Client: How can a binder cover exposed hydrophobic side chains while also satisfying the polar and charged groups among them? That is the problem at this largely helical site on the Enterocin A immunity protein from Clostridium.

The target is: MESKKTLETIEMDLSSIEKRVNEIITLSLKAIKEDPSLEKEILNAFMTTSSRISNYFFRETENTNTEHVGKAIVKYAMFKKF

The starting minibinder, of 75 residues, is: SKETKEFIRLFKDLVEKIEKPEEAEKAANKIFEFVLRESGNLAKAFFISNFLYQYAKRYPGEEAKELVKELEEEA

The predicted pose of the binder on its target:
Amino acid sequence: MESKKTLETIEMDLSSIEKRVNEIITLSLKAIKEDPSLEKEILNAFMTTSSRISNYFFRETENTNTEHVGKAIVKYAMFKKF
Amino acid sequence: SKETKEFIRLFKDLVEKIEKPEEAEKAANKIFEFVLRESGNLAKAFFISNFLYQYAKRYPGEEAKELVKELEEEA
């Protein structure tokens, strides 16, 4: 029961984050269209943030002895449709 | 699927090139472009390409090559 509530919380939080990321993408593309000189800085922010998140993920799998999860996310990316 | 096999080939290329930073970045960019084309989603392209890049950087050599073999066998 508690693990099912934890999963629901995780799913809700991920859905909220996805919605927020989509809003940021819309804002970013509009900003680039209106001022093309912003393109490099905006794309660098996306690259930097996604790199930090992925690095944190793998570091935490090592810290928690769950490295198999790190391998699993790569396999899911390859075989699951995005 | 054909798309899955191409995806795995691009990851294999990244793994093979990981010790040469400029070549690794080009390989990661090809993964970015592939994911963007297949998904139409910029966020997915950024995150998936960076997850694969960070995996290859963190587990270079035998670990990443073994994963590539597992992927090829499962495809």
């Amino acid at each position: 029961m508690e693990s099912k509530k934890t999963l629901e919380t995780i799913e809700m939080d991920l859905s909220s984050i996805e919605k927020r990321v989509n809003e940021i993408i819309t804002l970013s593309l509009k900003a680039i269209k209106e001022d093309p000189s912003l393109e490099k800085e905006i794309l660098n922010a996306f690259m930097t943030t996604s790199s930090r998140i992925s690095n944190y993920f793998f570091r935490e799998t090592e810290n928690t002895n769950t490295e198999h999860v790190g391998k699993a996310i790569v396999k899911y990316a390859m075989f699951k449709k995005f | 699927s054909k798309e899955t096999k191409e995806f795995i080939r691009l990851f294999k290329d990244l793994v093979e090139k990981i010790e040469k930073p400029e070549e690794a970045e080009k390989a990661a960019n090809k993964i970015f472009e592939f994911v963007l084309r297949e998904s139409g989603n910029l966020a997915k392209a950024f995150f998936i390409s960076n997850f694969l890049y960070q995996y290859a950087k963190r587990y270079p050599g035998e670990e990443a090559k073994e994963l590539v073999k597992e992927l090829e066998e499962e495809a």

Consultant: The binder lays its third helix across the site, with support from the other three. All structures and binding effects here are computed, not measured. Each step is made on the best design so far, the reference, and compared with it.

Client: What comes of the binder replacements V35S and Y59S?

Consultant: The pair scores below the reference. In helix 2, serine hardly reaches target F82, which V35 rests against. In the loop, S59 loses the tyrosine's hydrogen bond to target E62. Either loss could matter.

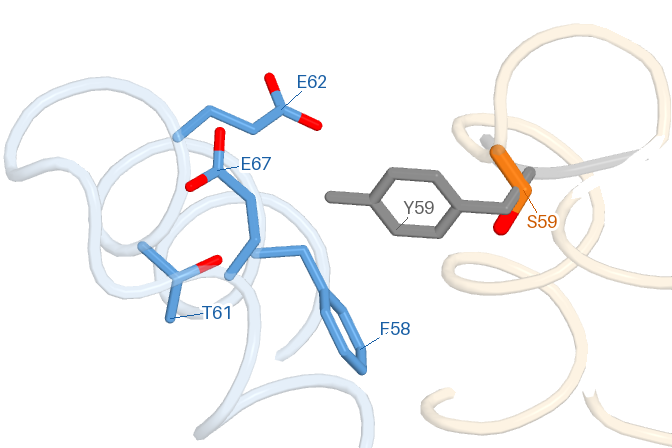
Y59S near target F58, T61, E62 and E67, with the old side chain gray, the new one orange and target residues blue. Here and below, any dashes link polar atoms that lie close in one sampled model; the description keeps to bonds found in a majority of the models.

Client: And E38W, in helix 2?

Consultant: It scores about level with the reference and is not kept. Glutamate and tryptophan both lie against target F82, so the large ring appears to add little.

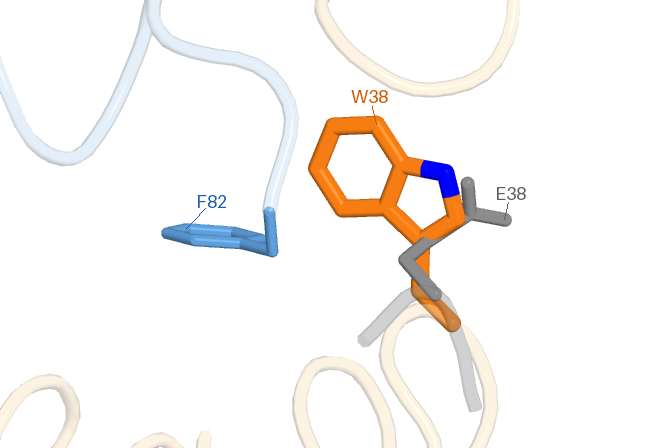
E38W beside target F82.

Client: What about F46A, in helix 3?

Consultant: It is far superior by the score and becomes the reference. The binder's phenylalanine touches target F46 and M47, whereas alanine keeps only the former. However, binder L42 now reaches target L43 and F46, and binder A43 meets target I25. Although binder F47 and F51 give up some contacts, removing the ring probably lets the start of the helix settle onto this hydrophobic patch.

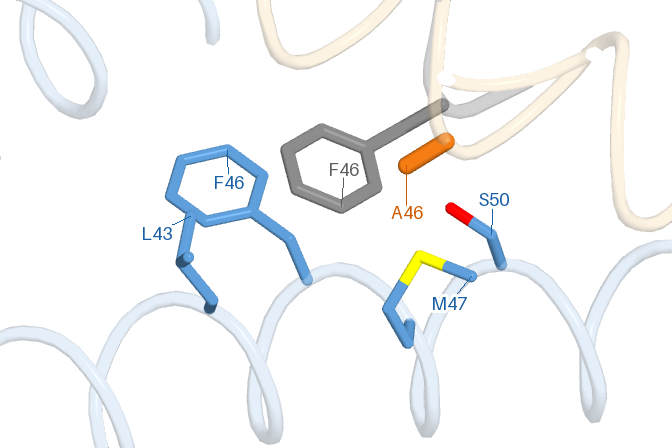
F46A among target L43, F46, M47 and S50.

Client: How do L42V and R58M fare, at opposite ends of that helix?

Consultant: They are expected to reduce affinity sharply. The shorter valine loses target F46 and only grazes L43. Methionine lies along target F58, R59 and E62, but cannot reproduce arginine's hydrogen bond to N55 or salt bridge with E62. Both ends lose something, so the blame cannot be divided.

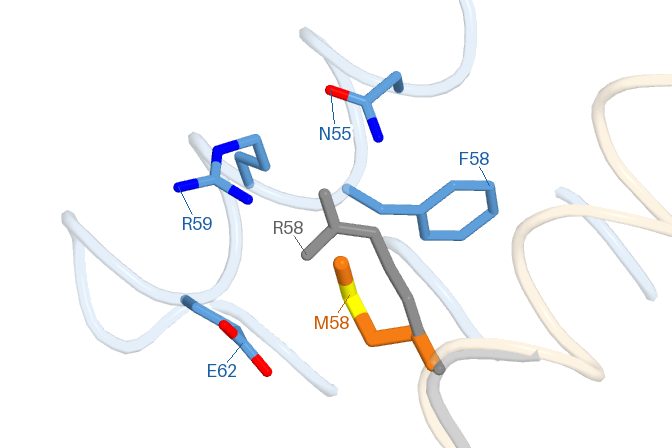
R58M with target N55, F58, R59 and E62.

Client: What happens with F51L and L52Y, in the middle?

Consultant: That design is inferior by the score. Leucine at 51 retains target F58, I73 and V74 but loses F57. Tyrosine at 52 keeps target V74 and M78, hydrogen bonds to their backbones and adds A77. Those gains may not repay the lost aromatic contact, or tyrosine may be too bulky here.

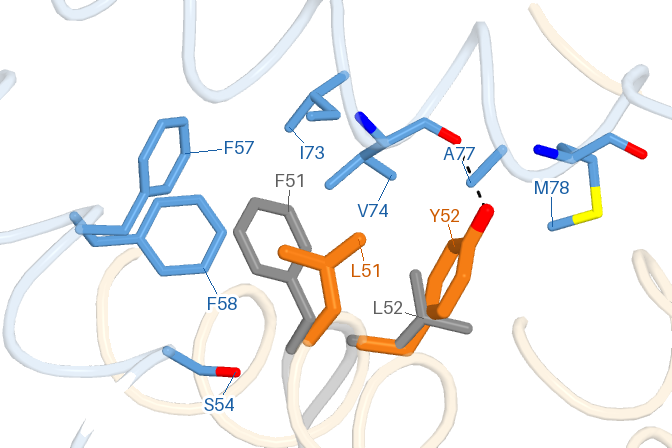
F51L and L52Y facing target F57, F58, I73, V74, A77 and M78.

Client: And A46M with R58Y?

Consultant: They score far below the reference. Methionine reaches target M47, but binder L42 parts from target L43, consistent with bulk at 46 displacing the helix. Tyrosine hydrogen bonds to target E62, yet gives up arginine's salt bridge there and its bond to target N55.

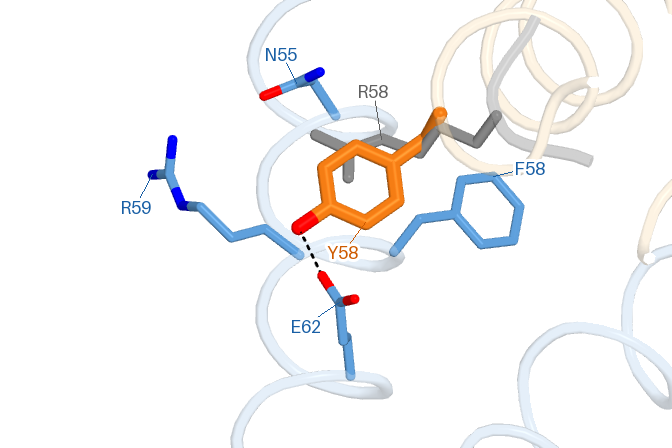
R58Y beside target N55, F58, R59 and E62.

Client: What do F7L in helix 1 and I48V in helix 3 do?

Consultant: The score is essentially unchanged, so the reference stays. Leucine keeps target M78 but loses F82, while valine touches target F82 as isoleucine does. Binder T4 gains a hydrogen bond to the backbone of target M78, and binder E38 and S39 leave F82. The gains and losses may cancel.

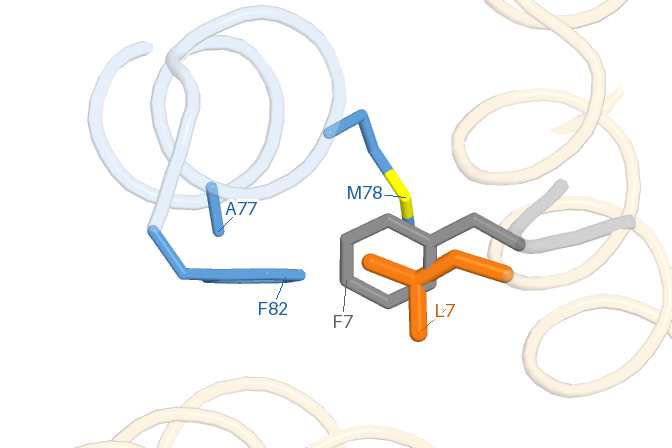
F7L near target A77, M78 and F82.

Client: How about L42I and K44I, early in helix 3?

Consultant: Together they are expected to enhance affinity, and both carry forward. Isoleucine at 42 adds target I25 to the leucine's contacts with L43 and F46. At 44, a hydrogen bond to the backbone of target F82 gives way to nonpolar contact with that residue. Both plausibly suit these hydrophobic surfaces, though neither is tested alone.

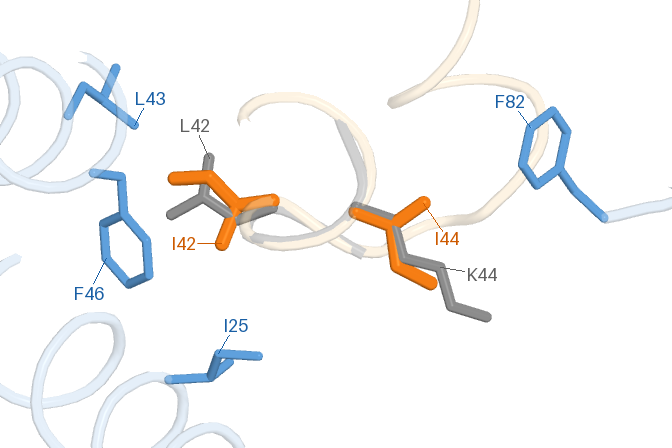
L42I and K44I with target I25, L43, F46 and F82.

Client: What if F7L is paired with A28K, in helix 2?

Consultant: This step scores above the reference and replaces it. Leucine again keeps target M78 and releases F82, and the hydrogen bond from binder T4 reappears. Where alanine has no stable contact, K28 lies against target M47, presumably through its hydrocarbon stem. Binder A46 also gains M47. F7L has a different partner and background this time, so lysine cannot take sole credit.

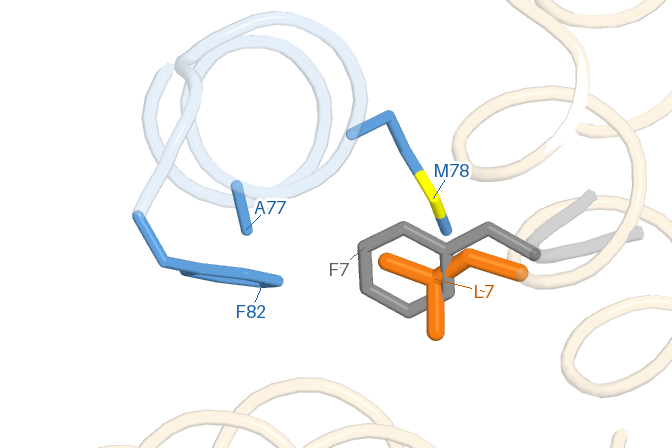
F7L alongside target A77, M78 and F82.

Client: What does A46V do by itself?

Consultant: It is far inferior by the score. Valine touches target M47 and S50 but loses alanine's contact with target F46. Binder K28, I42 and A43 also separate from target M47, F46 and I25, respectively. This single replacement suggests that even a modest branched side chain is too much for the space.

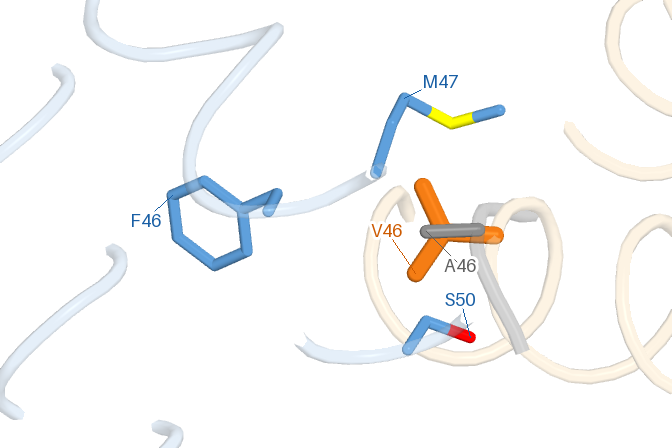
A46V against target F46, M47 and S50.

Client: And S39N in helix 2, together with A46F?

Consultant: They score far below the reference. Asparagine keeps serine's contact with target F82, and phenylalanine touches target F46 and M47 as alanine does. The losses lie nearby: binder K28 and F32 leave target M47, and binder V35 leaves F82. Crowding by the ring would fit the earlier steps, though S39N may contribute.

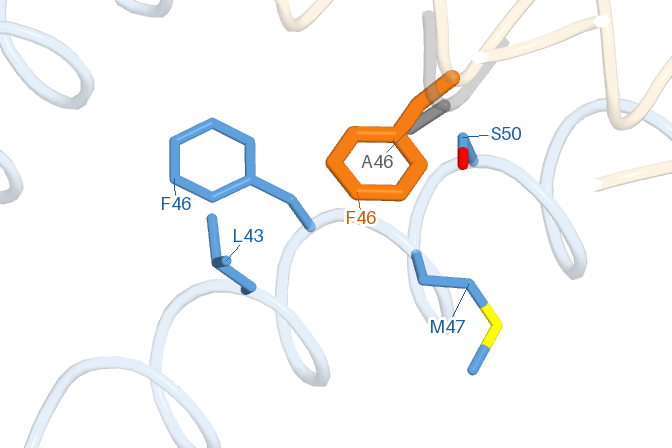
A46F among target L43, F46, M47 and S50.

Client: What follows from T4W, in helix 1, and R58H?

Consultant: They are expected to reduce affinity. Tryptophan stays on target F79 but lacks threonine's hydrogen bond to the M78 backbone. Histidine hydrogen bonds to target N55 and E62, but is mostly neutral and forms no salt bridge. Binder Y59 also loses its bond to E62. Charge at 58 may therefore matter beyond hydrogen bonding.

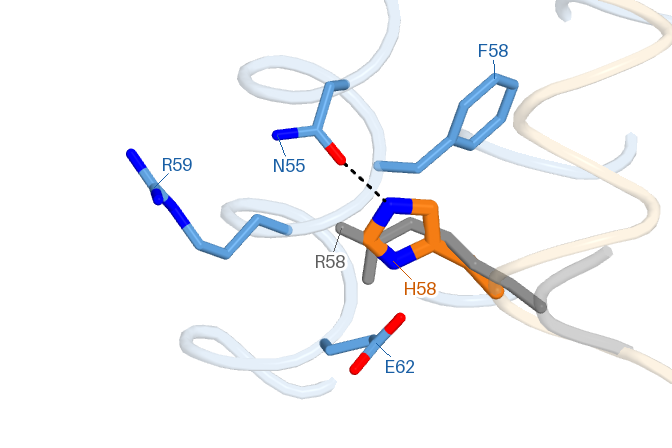
R58H with target N55, F58, R59 and E62.

Client: How does E3F compare, near the binder's start?

Consultant: It roughly ties the reference on score and is set aside. Glutamate only brushes target K81, while phenylalanine rests on target F82. As with E38W, another ring beside that terminal residue brings no evident benefit.

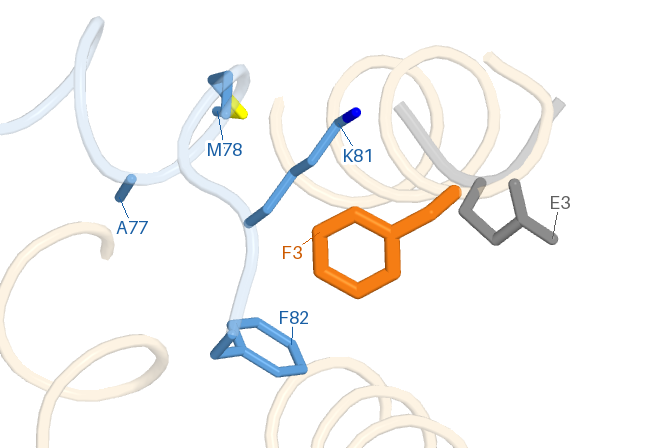
E3F near target M78, K81 and F82.

Client: What about A43L and L52K, both in helix 3?

Consultant: The pair is expected to reduce affinity greatly. Leucine at 43 meets target V21 instead of I25 and F46, suggesting that it cannot fit where alanine sits. Lysine at 52 keeps target M78 but trades packing against V74 for a bond to its backbone. Placing a charge in such nonpolar surroundings is probably costly too.

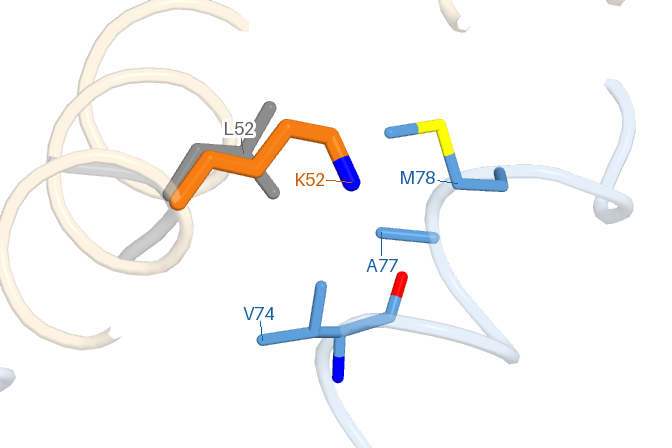
L52K facing target V74, A77 and M78.

Client: And N50S in helix 3, with L71G in helix 4?

Consultant: They are inferior by the score. Serine still touches target S50 but loses target S51 and the hydrogen bond to the M47 backbone. Glycine removes a leucine that spans target K75, M78 and F79, leaving only slight contact with F79. It may also destabilize its helix.

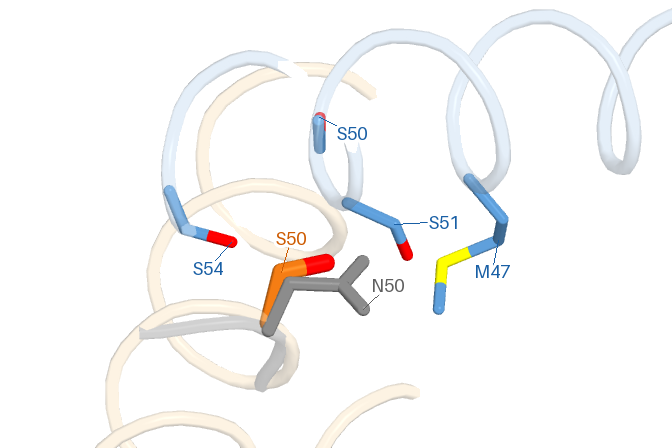
N50S beside target M47, S50, S51 and S54.

Client: What is the result of A46F with Q54N?

Consultant: It scores far below the reference. Asparagine keeps glutamine's contacts with target N55 and F58 and adds hydrogen bonds to target S51 and S54. The ring at 46 adds target L43, but binder I42 loses that residue, and binder K28 and F32 again lose target M47. The extra bonds apparently cannot offset the disturbed packing.

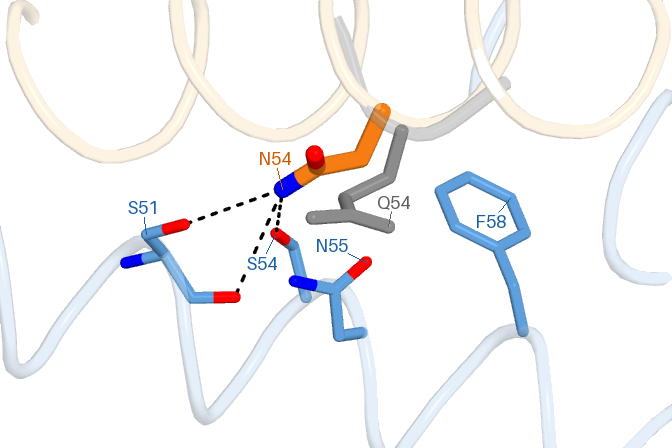
Q54N with target S51, S54, N55 and F58.

Client: Which design is best overall?

Consultant: The one carrying F7L, A28K, L42I, K44I and F46A. It scores far above the start, and its interface is predicted with confidence.

Its sequence is: SKETKELIRLFKDLVEKIEKPEEAEKAKNKIFEFVLRESGNIAIAAFISNFLYQYAKRYPGEEAKELVKELEEEA

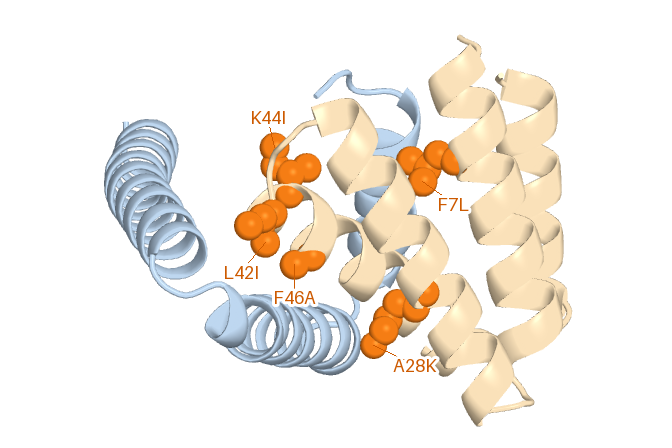
The final complex, with the target pale blue, the binder pale orange and side chains that differ from the start as orange spheres.

Client: So what does this target want from a binder?

Consultant: Most clearly, the predictions favor alanine at binder position 46, opposite target F46 and M47. That seems to let binder I42 and the small A43 reach the patch around target I25 and L43, with binder K28 and F32 covering M47.

They also favor a hydrophobic center, with binder F51 against target F57 and F58, and binder L52 and L71 around target M78. Among polar contacts, they favor binder R58 pairing with target E62 and N55, along with hydrogen bonds from binder Y59, N50 and T4. These preferences come from paired replacements and are less certain. Binder E70 and E74 form salt bridges with target lysines, but go untested.

The predictions argue against bulk at binder 46 and probably 43, a charge at 52, losing arginine at 58, and stripping the side chain from 71. Near target F82, nonpolar contact from binder V35, I44 and I48 appears sufficient, and extra aromatic rings offer no expected gain.